User: The target is a stress-response A/B barrel domain-containing protein from Actinomycetes, and the binder is a nanobody.

Target: MTIRHIVLFKLKSGIEPDDPRVLSAMAMSRSHGKHIDEIQEWWAGPDVSRRDISYDFAVEGVFADMDAVARYAVHAHHQQGVALWRELATWVVVDLDERFAAQETD

Starting nanobody: QVQLQESGGGLVQPGGSLRLSCAASGSISSNYYMGWYRQVPGKERELVATISSSDSPDFADSARGRFTISRGNAKNTVYLQMNNLKPEDTAVYYCWSFDMDRYTEITWGQGTQVTVSS

Modelled complex:
């Protein structure tokens, strides 16, 4: 079952989007797509809406199955990103069946 | 807190076998993954094997066909059977666990040395 993996990041209180540590974490996360073979498609970017309910950064990837997501999660390159984000943000995750997420009506 | 304890490392001749064990305490999720990484000094950790919460194994290319991974009957112990060992398998082997339901950091064991030398 092909998986669309989505993570939304919320910066902790007192941390600004232009903080050099945040910029480094964002760059590391964006680079995962080129360094982690389990990732079939990769998208990462900051929020532009700045609403009260908005998160600050998101990543989105496509994986062959949940086992591939697990191998990505434990990959050393991904763990470097986690180390950068740990002090800067909290996050929430959803994993979607890609067949249902991509479904269209005729 | 999940804690991991490895055992079974040692010195073996090329072509030999070792069985590594990893016991987890405090593991409570039905959706947790376990596995093994190895590290040669001066290099990054390298994934060796993964076992899913449903006992489905996966292997790095360097291990495929020579290593097997399994869970014990209690599900909190994982075994890595390493056969036909080669000098390039010499490394510190780390057990790890990852709770997919909580999506937290990887828990690492202390490491056990495997040395393949004539």
């Amino acid at each position: 079952m092909t998986i669309r993996h989505i993570v939304l990041f919320k910066l902790k209180s007192g941390i600004e989007p232009d903080d050099p540590r945040v910029l480094s974490a964002m760059a590391m996360s964006r680079s995962h797509g080129k360094h982690i073979d389990e990732i079939q498609e990769w998208w990462a970017g900051p929020d532009v809406s700045r609403r009260d309910i908005s998160y600050d950064f998101a990543v989105e990837g496509v994986f062959a199955d949940m086992d591939a997501v697990a191998r990505y999660a434990v990959h050393a390159h991904h763990q470097q990103g986690v180390a950068l984000w740990r002090e800067l943000a909290t996050w929430v995750v959803v994993d979607l069946d890609e067949r249902f997420a991509a479904q269209e009506t005729d | 807190q999940v804690q991991l304890q490895e055992s079974g490392g040692g010195l073996v001749q090329p072509g030999g076998s070792l069985r590594l064990s990893c016991a987890a305490s405090g593991s409570i999720s039905s959706n947790y993954y376990m596995g093994w990484y190895r590290q040669v000094p001066g290099k990054e950790r390298e994934l060796v094997a993964t076992i899913s919460s449903s006992d489905s194994p996966d292997f790095a290319d360097s291990a495929r066909g020579r290593f097997t991974i399994s869970r014990g009957n209690a599900k909190n112990t994982v075994y890595l059977q390493m056969n036909n060992l080669k000098p390039e398998d010499t490394a510190v082997y780390y057990c790890w666990s990852f709770d997919m339901d909580r999506y937290t950091e990887i828990t690492w064991g202390q490491g056990t040395q495997v040395t393949v030398s004539s």

How does this design sit on the target?

Model: It has no reliably predicted position, so its contacts are unknown. All structures and outcomes here are computed, and experiments might show something different. Numbering runs sequentially along each chain, without an antibody scheme. Each round edits the incumbent, the best nanobody so far.

User: What does Y33V+F98W do?

Model: It shrinks Tyr33 in the binder's CDR1 loop and enlarges Phe98 in CDR3, neither with known contacts. The pair ranks lower and is dropped. The placement stays uncertain, leaving no structural explanation.

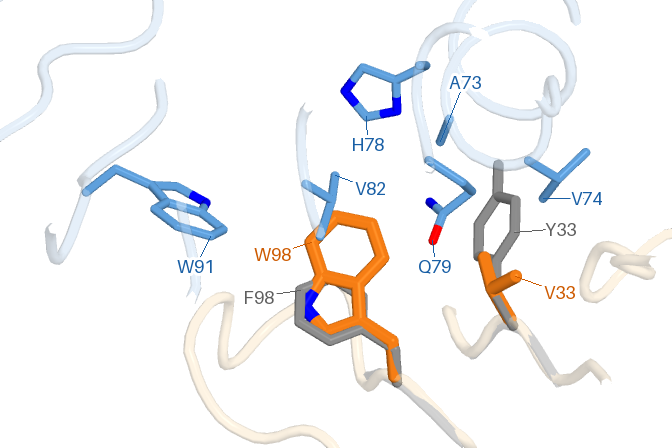
Y33V+F98W near target Ala73, Val74 and Gln79, with the old binder laid onto the new pose; old side chains are gray, new ones orange and target residues blue. These views use one predicted model apiece and draw its polar contacts as dashes; the text goes by what most predictions agree on, which may be fewer bonds.

User: And E105K?

Model: This reverses the charge of CDR3's Glu105, whose partners are also unknown. It is expected to hurt, so the starting design stays. An acid may be preferable here, but there is no dependable pose to show why.

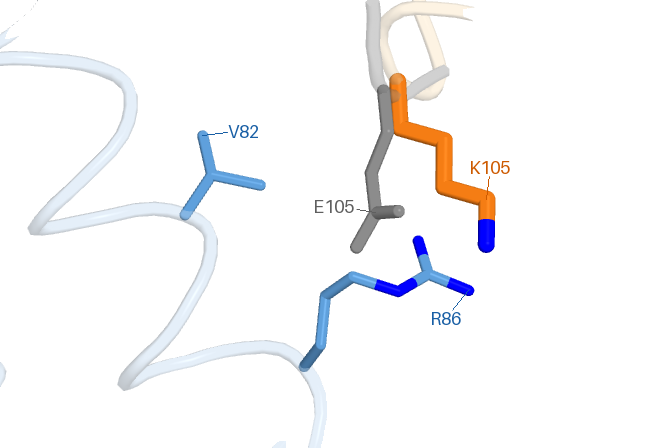
E105K beside target Val82 and Arg86.

User: What about Y103Q?

Model: Tyr103 in CDR3, again without assignable contacts, becomes a smaller, polar glutamine. The variant ranks higher and becomes the incumbent. The nanobody now has a defined position, although its Gln103 makes no consistent target contact, so the contacts don't explain the gain.

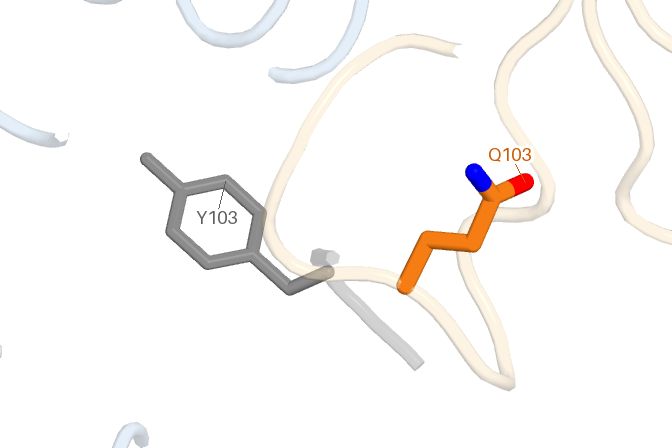
Y103Q with the old binder laid onto the new pose and no target residue near enough to draw.

User: How does D58T+R102K fare?

Model: Asp58 in CDR2 rests against target Arg71 and forms a salt bridge with it, while lying near the like-charged target Glu38. Arg102 in CDR3 has no steady partner. The pair is a predicted loss and is discarded. Binder Thr58 still touches target Arg71, and binder Lys102 stays free. Losing the salt bridge may matter, but the edits aren't separated.

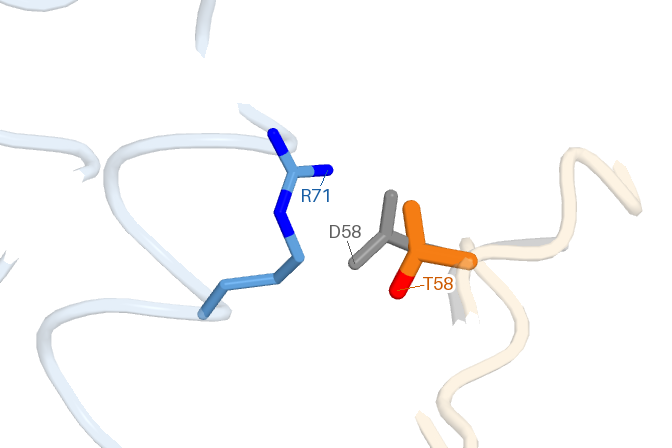
D58T next to target Arg71.

User: What happens with S52P?

Model: Ser52 in CDR2 only grazes target Asp67. Proline is predicted to bind worse, so serine stays. The placement becomes uncertain, perhaps because proline restricts the backbone and disturbs the loop's shape.

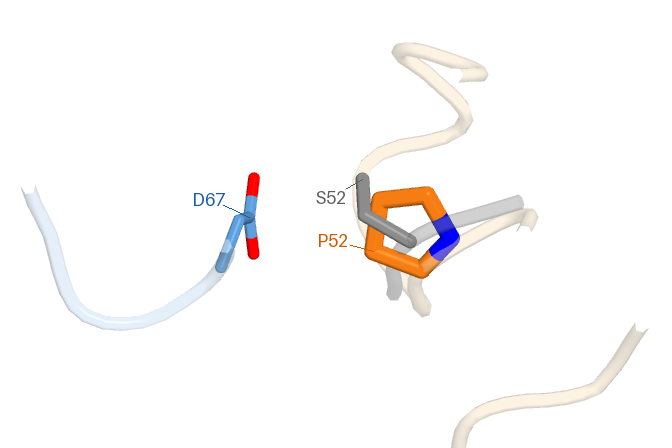
S52P beside target Asp67.

User: And I106S?

Model: Ile106 in CDR3 lies against target Val74 and Gln79. Serine ranks far lower and is rejected. No reliable pose remains, suggesting that a small polar side chain cannot replace the hydrophobic cover isoleucine gives this patch.

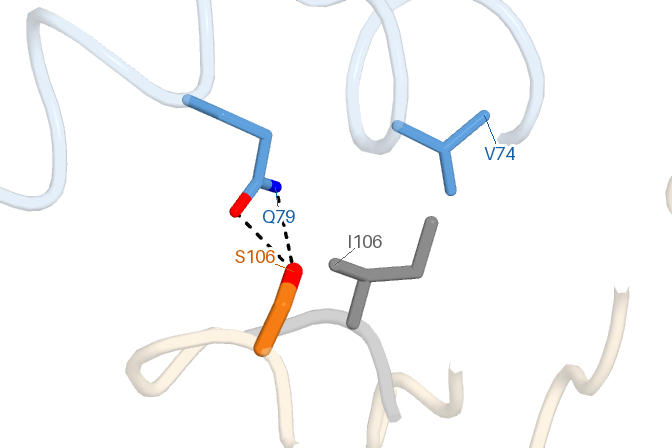
I106S with target Val74 and Gln79.

User: What about I106L?

Model: The same isoleucine, against target Val74 and Gln79, becomes its isomer. This is a predicted gain and is carried forward. Binder Leu106 touches the same residues, so its different branching probably fits them better while preserving hydrophobic bulk.

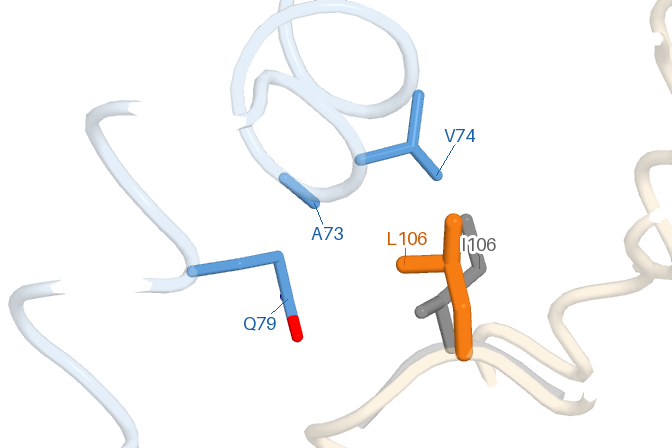
I106L with target Ala73, Val74 and Gln79.

User: What comes of R102K+Q103F+T104S+E105D?

Model: In this CDR3 stretch, Arg102 and Gln103 have no steady partners. Thr104 makes a backbone hydrogen bond to target Gln79 and touches target Trp91. Glu105 lies against target Val82 and Arg86, forming a salt bridge with the latter. The combination is predicted to bind better and becomes the incumbent.

Binder Phe103 now nestles among target His5, Val69, Tyr72, Ala73 and Val93, with a backbone hydrogen bond to target Trp91, which binder Lys102 brushes. The binder's Ser104 keeps the backbone bond, Asp105 keeps the salt bridge, and Leu106 adds a backbone bond to target Gln79. Binder Tyr37 and Met100 stop packing against target Ala76 and Val69, respectively, and binder Asp58 is no longer near target Glu38. Filling a largely hydrophobic pocket with a ring is a plausible reason, though no edit is isolated.

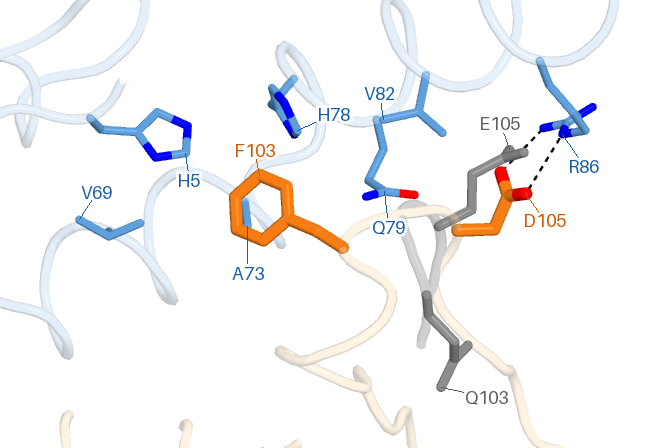
Q103F+E105D near target His5, Val69, Ala73 and Arg86, with the old binder laid onto the new pose.

User: How about Y33R+S52V+S56A+S104F?

Model: Binder Tyr33 hydrogen-bonds to target Asp67 and rests on target Ala70. CDR2's Ser52 and Ser56 skim that same aspartate, and binder Ser104 has its backbone bond to target Gln79. The set is a large predicted loss and is dropped. The pose becomes unreliable. Removing hydroxyls around the aspartate or adding bulk in CDR3 could each contribute.

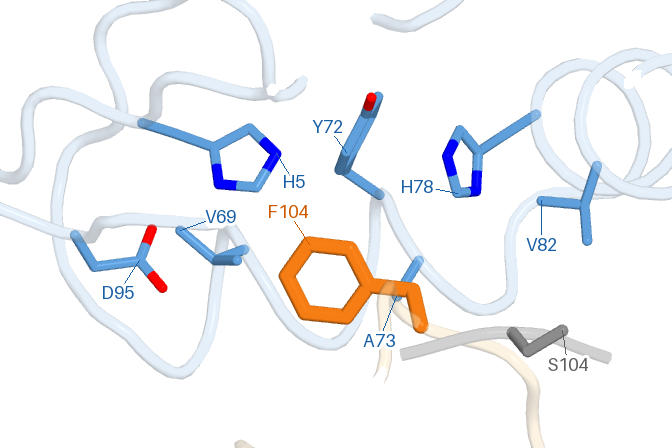
S104F with target His5, Val69, Tyr72 and His78.

User: And S104N+L106R?

Model: Binder Ser104 and Leu106 both make backbone bonds to target Gln79, and the leucine also covers target Val74. The variant is predicted to bind far worse, leaving the incumbent in place. It has no dependable placement, possibly because a charge replaces hydrophobic packing, though the asparagine may share the blame.

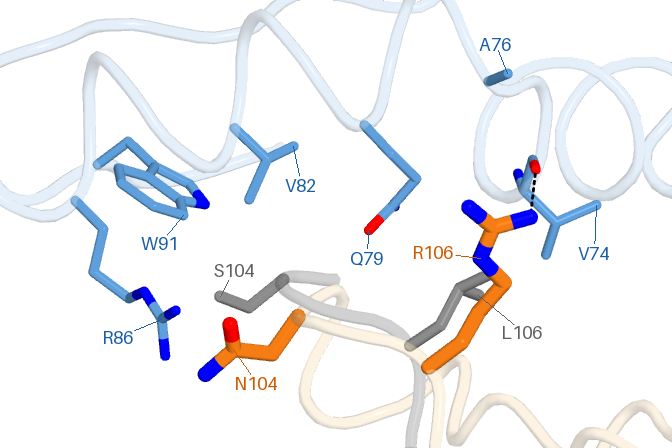
S104N+L106R near target Val74, Gln79, Val82 and Trp91.

User: What does S104R do?

Model: Binder Ser104 contacts only target Gln79, through the backbone bond. Arginine is predicted to be harmful and isn't kept. It preserves the bond and reaches target Trp91, so an added contact need not help. Its bulk, or its charge in the neighborhood of target Arg86, may be the cost.

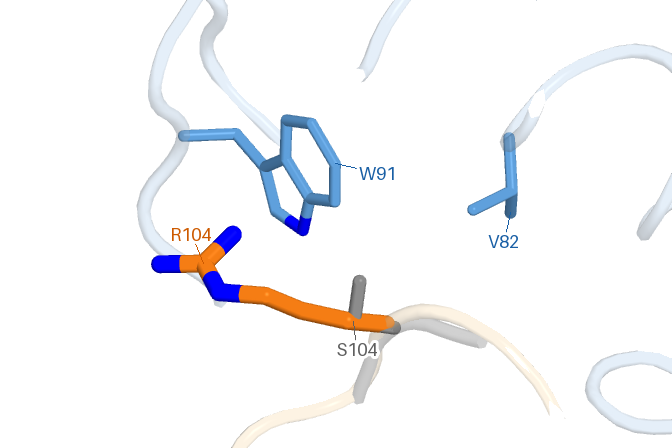
S104R beside target Val82 and Trp91.

User: What about L106D?

Model: Binder Leu106 sits against target Val74 and Gln79, with a backbone bond to the latter. Aspartate is expected to hurt badly, so leucine stays. The placement is lost, as with serine and the arginine-containing pair, which suggests this position needs a nonpolar side chain.

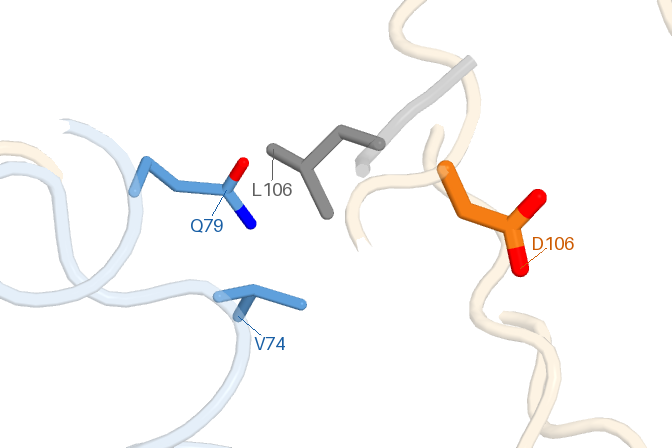
L106D with target Val74 and Gln79.

User: How does S56T+F103W+S104D+D105T compare?

Model: Binder Ser56 grazes target Asp67. In CDR3, Phe103 fills the pocket, Ser104 bonds to target Gln79 and Asp105 pairs with target Arg86. This set ranks far lower and is discarded.

Binder Thr56 has no steady contact, while Trp103 keeps the pocket partners. Binder Asp104 takes over the salt bridge and touches target Trp91 but loses the backbone bond, and binder Thr105 meets target Val82 and Ala83. The lost bond or a crowded pocket might be responsible.

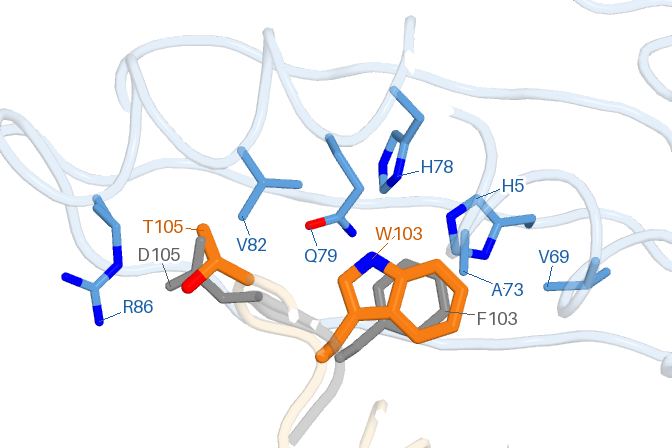
F103W+D105T near target His5, Val69, Val82 and Arg86.

User: And F98Y?

Model: Phe98 in CDR3 leans on target Ala73 and Val74. Adding a hydroxyl brings a predicted loss, so phenylalanine remains. Tyrosine keeps both contacts, and binder Phe103 gains one with target His78. The contacts don't explain the loss, though placing a polar group on a nonpolar surface may be costly.

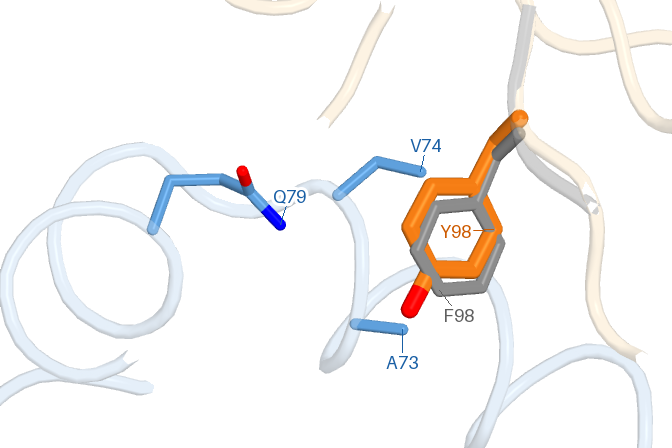
F98Y with target Ala73, Val74 and Gln79.

User: What happens with P57T+D58T?

Model: In CDR2, Pro57 has no steady partner, and Asp58 forms its salt bridge with target Arg71. The pair is predicted to be helpful and joins the incumbent.

Binder Thr57 brushes target Asp67, and binder Thr58 lies against target Asp67 and Arg71. Binder Ser56 now hydrogen-bonds to that aspartate. In the framework, Leu47 reaches target Arg71 and Val74, while Tyr37 loses a hydrogen bond to the backbone of target Ala76. Removing a proline and a negative charge may let the loop settle against the aspartate. D58T was also in a lower-ranking pair, so its effect may depend on context.

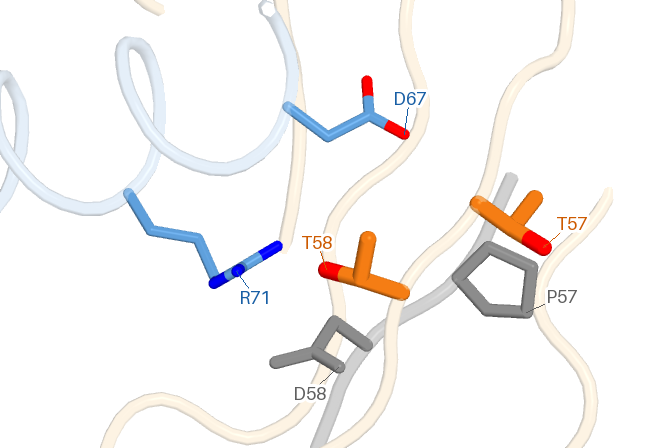
P57T+D58T beside target Asp67 and Arg71.

User: What about Y33F+F98L+F103S+D105S?

Model: Binder Tyr33 bonds to target Asp67. In CDR3, Phe98 covers target Ala73 and Val74, Phe103 occupies the pocket, and Asp105 pairs with target Arg86. A large predicted loss rules this set out. No trustworthy pose survives, plausibly because a hydrogen bond, aromatic packing and a salt bridge all go at once.

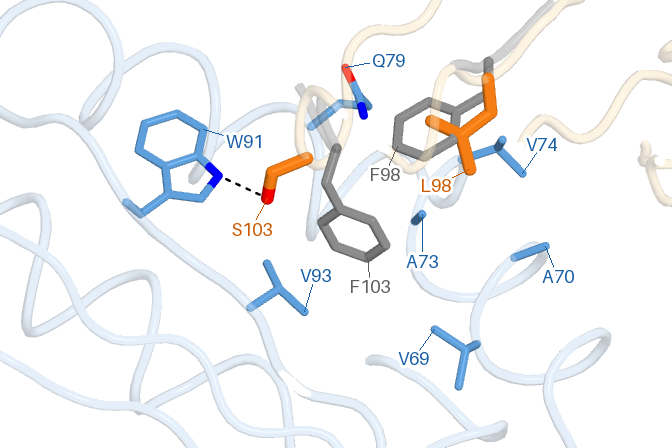
F98L+F103S near target Val69, Ala73, Val74 and Val93.

User: And S56K?

Model: Ser56 in CDR2 hydrogen-bonds to target Asp67. Lysine is predicted to bind much worse, so serine stays. It touches the aspartate without a hydrogen bond or salt bridge, and binder Thr58 loses its contact there. A short, well-placed hydroxyl seems to suit this spot better than a long side chain of opposite charge to the acid.

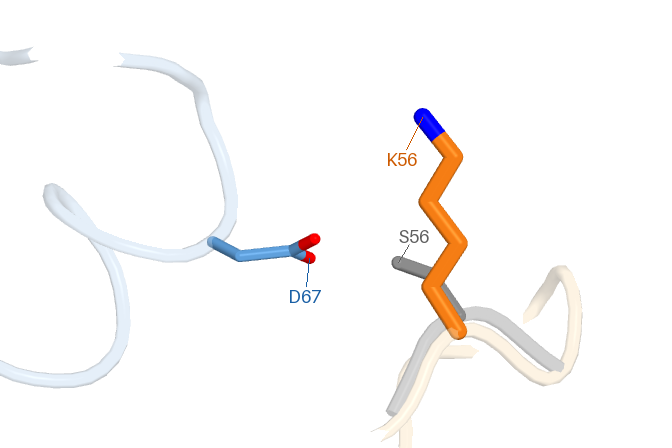
S56K next to target Asp67.

User: How does Y33R+K102R fare?

Model: Binder Tyr33 rests on target Asp67 and Ala70, hydrogen-bonding to the former, while binder Lys102 just reaches target Trp91. The pair ranks far lower and is dropped. Its placement is uncertain, as in the other round containing Y33R. That casts suspicion on losing the tyrosine, although neither round isolates it.

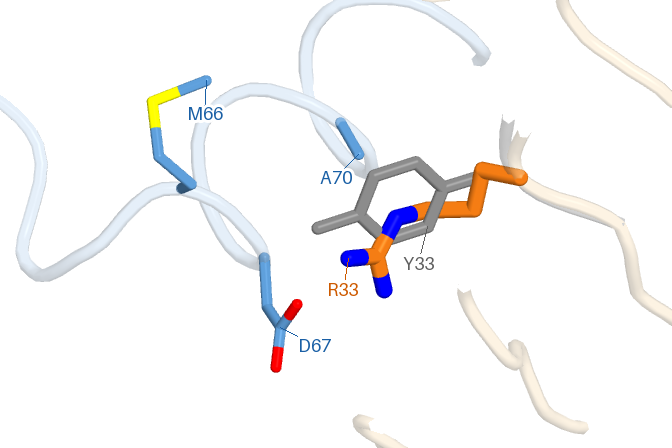
Y33R near target Met66, Asp67 and Ala70, with the variant laid onto the earlier design's pose.

User: What does N31G+S104T do?

Model: Asn31 in CDR1 has no consistent contact, and binder Ser104 makes its backbone bond to target Gln79. Together the edits are expected to hurt greatly, and the incumbent stands. Glycine makes no steady contact either, and threonine keeps the bond. However, binder Tyr33 stops packing against target Asp67, and binder Leu47 leaves target Arg71 and Val74. A looser CDR1 or a branched side chain in CDR3 may shift the nanobody.

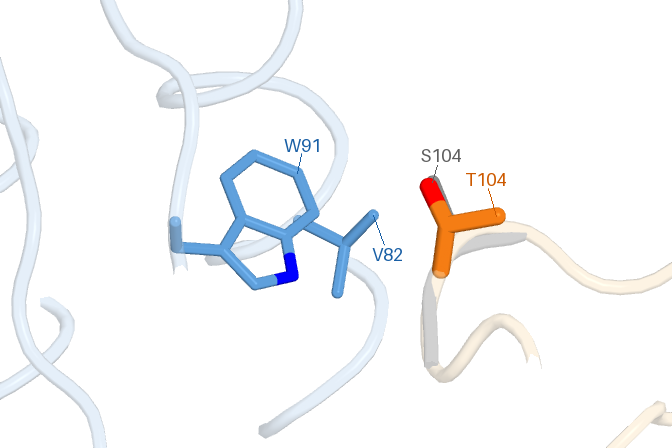
S104T beside target Val82 and Trp91.

User: Which design is best overall?

Model: The one carrying P57T+D58T+R102K+Y103F+T104S+E105D+I106L. It ranks far higher than the start, and its interface is predicted with confidence.

Final nanobody: QVQLQESGGGLVQPGGSLRLSCAASGSISSNYYMGWYRQVPGKERELVATISSSDSTTFADSARGRFTISRGNAKNTVYLQMNNLKPEDTAVYYCWSFDMDKFSDLTWGQGTQVTVSS

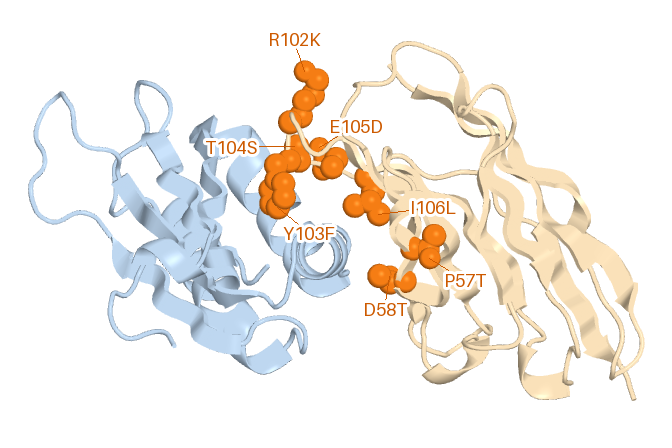
The whole final complex, with the target pale blue, the binder pale orange and side chains that differ from the start as orange spheres.

User: What does this target want from a binder?

Model: The predictions favor a hydrophobic center on a mostly helical site. Binder Phe103 puts an aromatic ring among target His5, Val69, Tyr72, Ala73, His78 and Val93. The binder's Leu47, Trp96, Phe98 and Leu106 surround target Val74, whose backbone accepts a hydrogen bond from binder Tyr37. Single edits support leucine at 106 and phenylalanine over tyrosine at 98.

Around that center, the predictions favor precise polar contacts. Binder Tyr33 and Ser56 offer hydroxyls to target Asp67, binder Thr58 lies against target Asp67 and Arg71, and an acid at binder position 105 pairs with target Arg86. CDR3 makes backbone bonds to target Gln79 and Trp91, with a small serine preferred at binder position 104.

They disfavor small polar or charged residues at binder position 106, lysine at 56 or 105, arginine at 104 and proline at 52. Replacing binder Tyr33 or Phe103 also looks risky, though that evidence comes only from combined edits.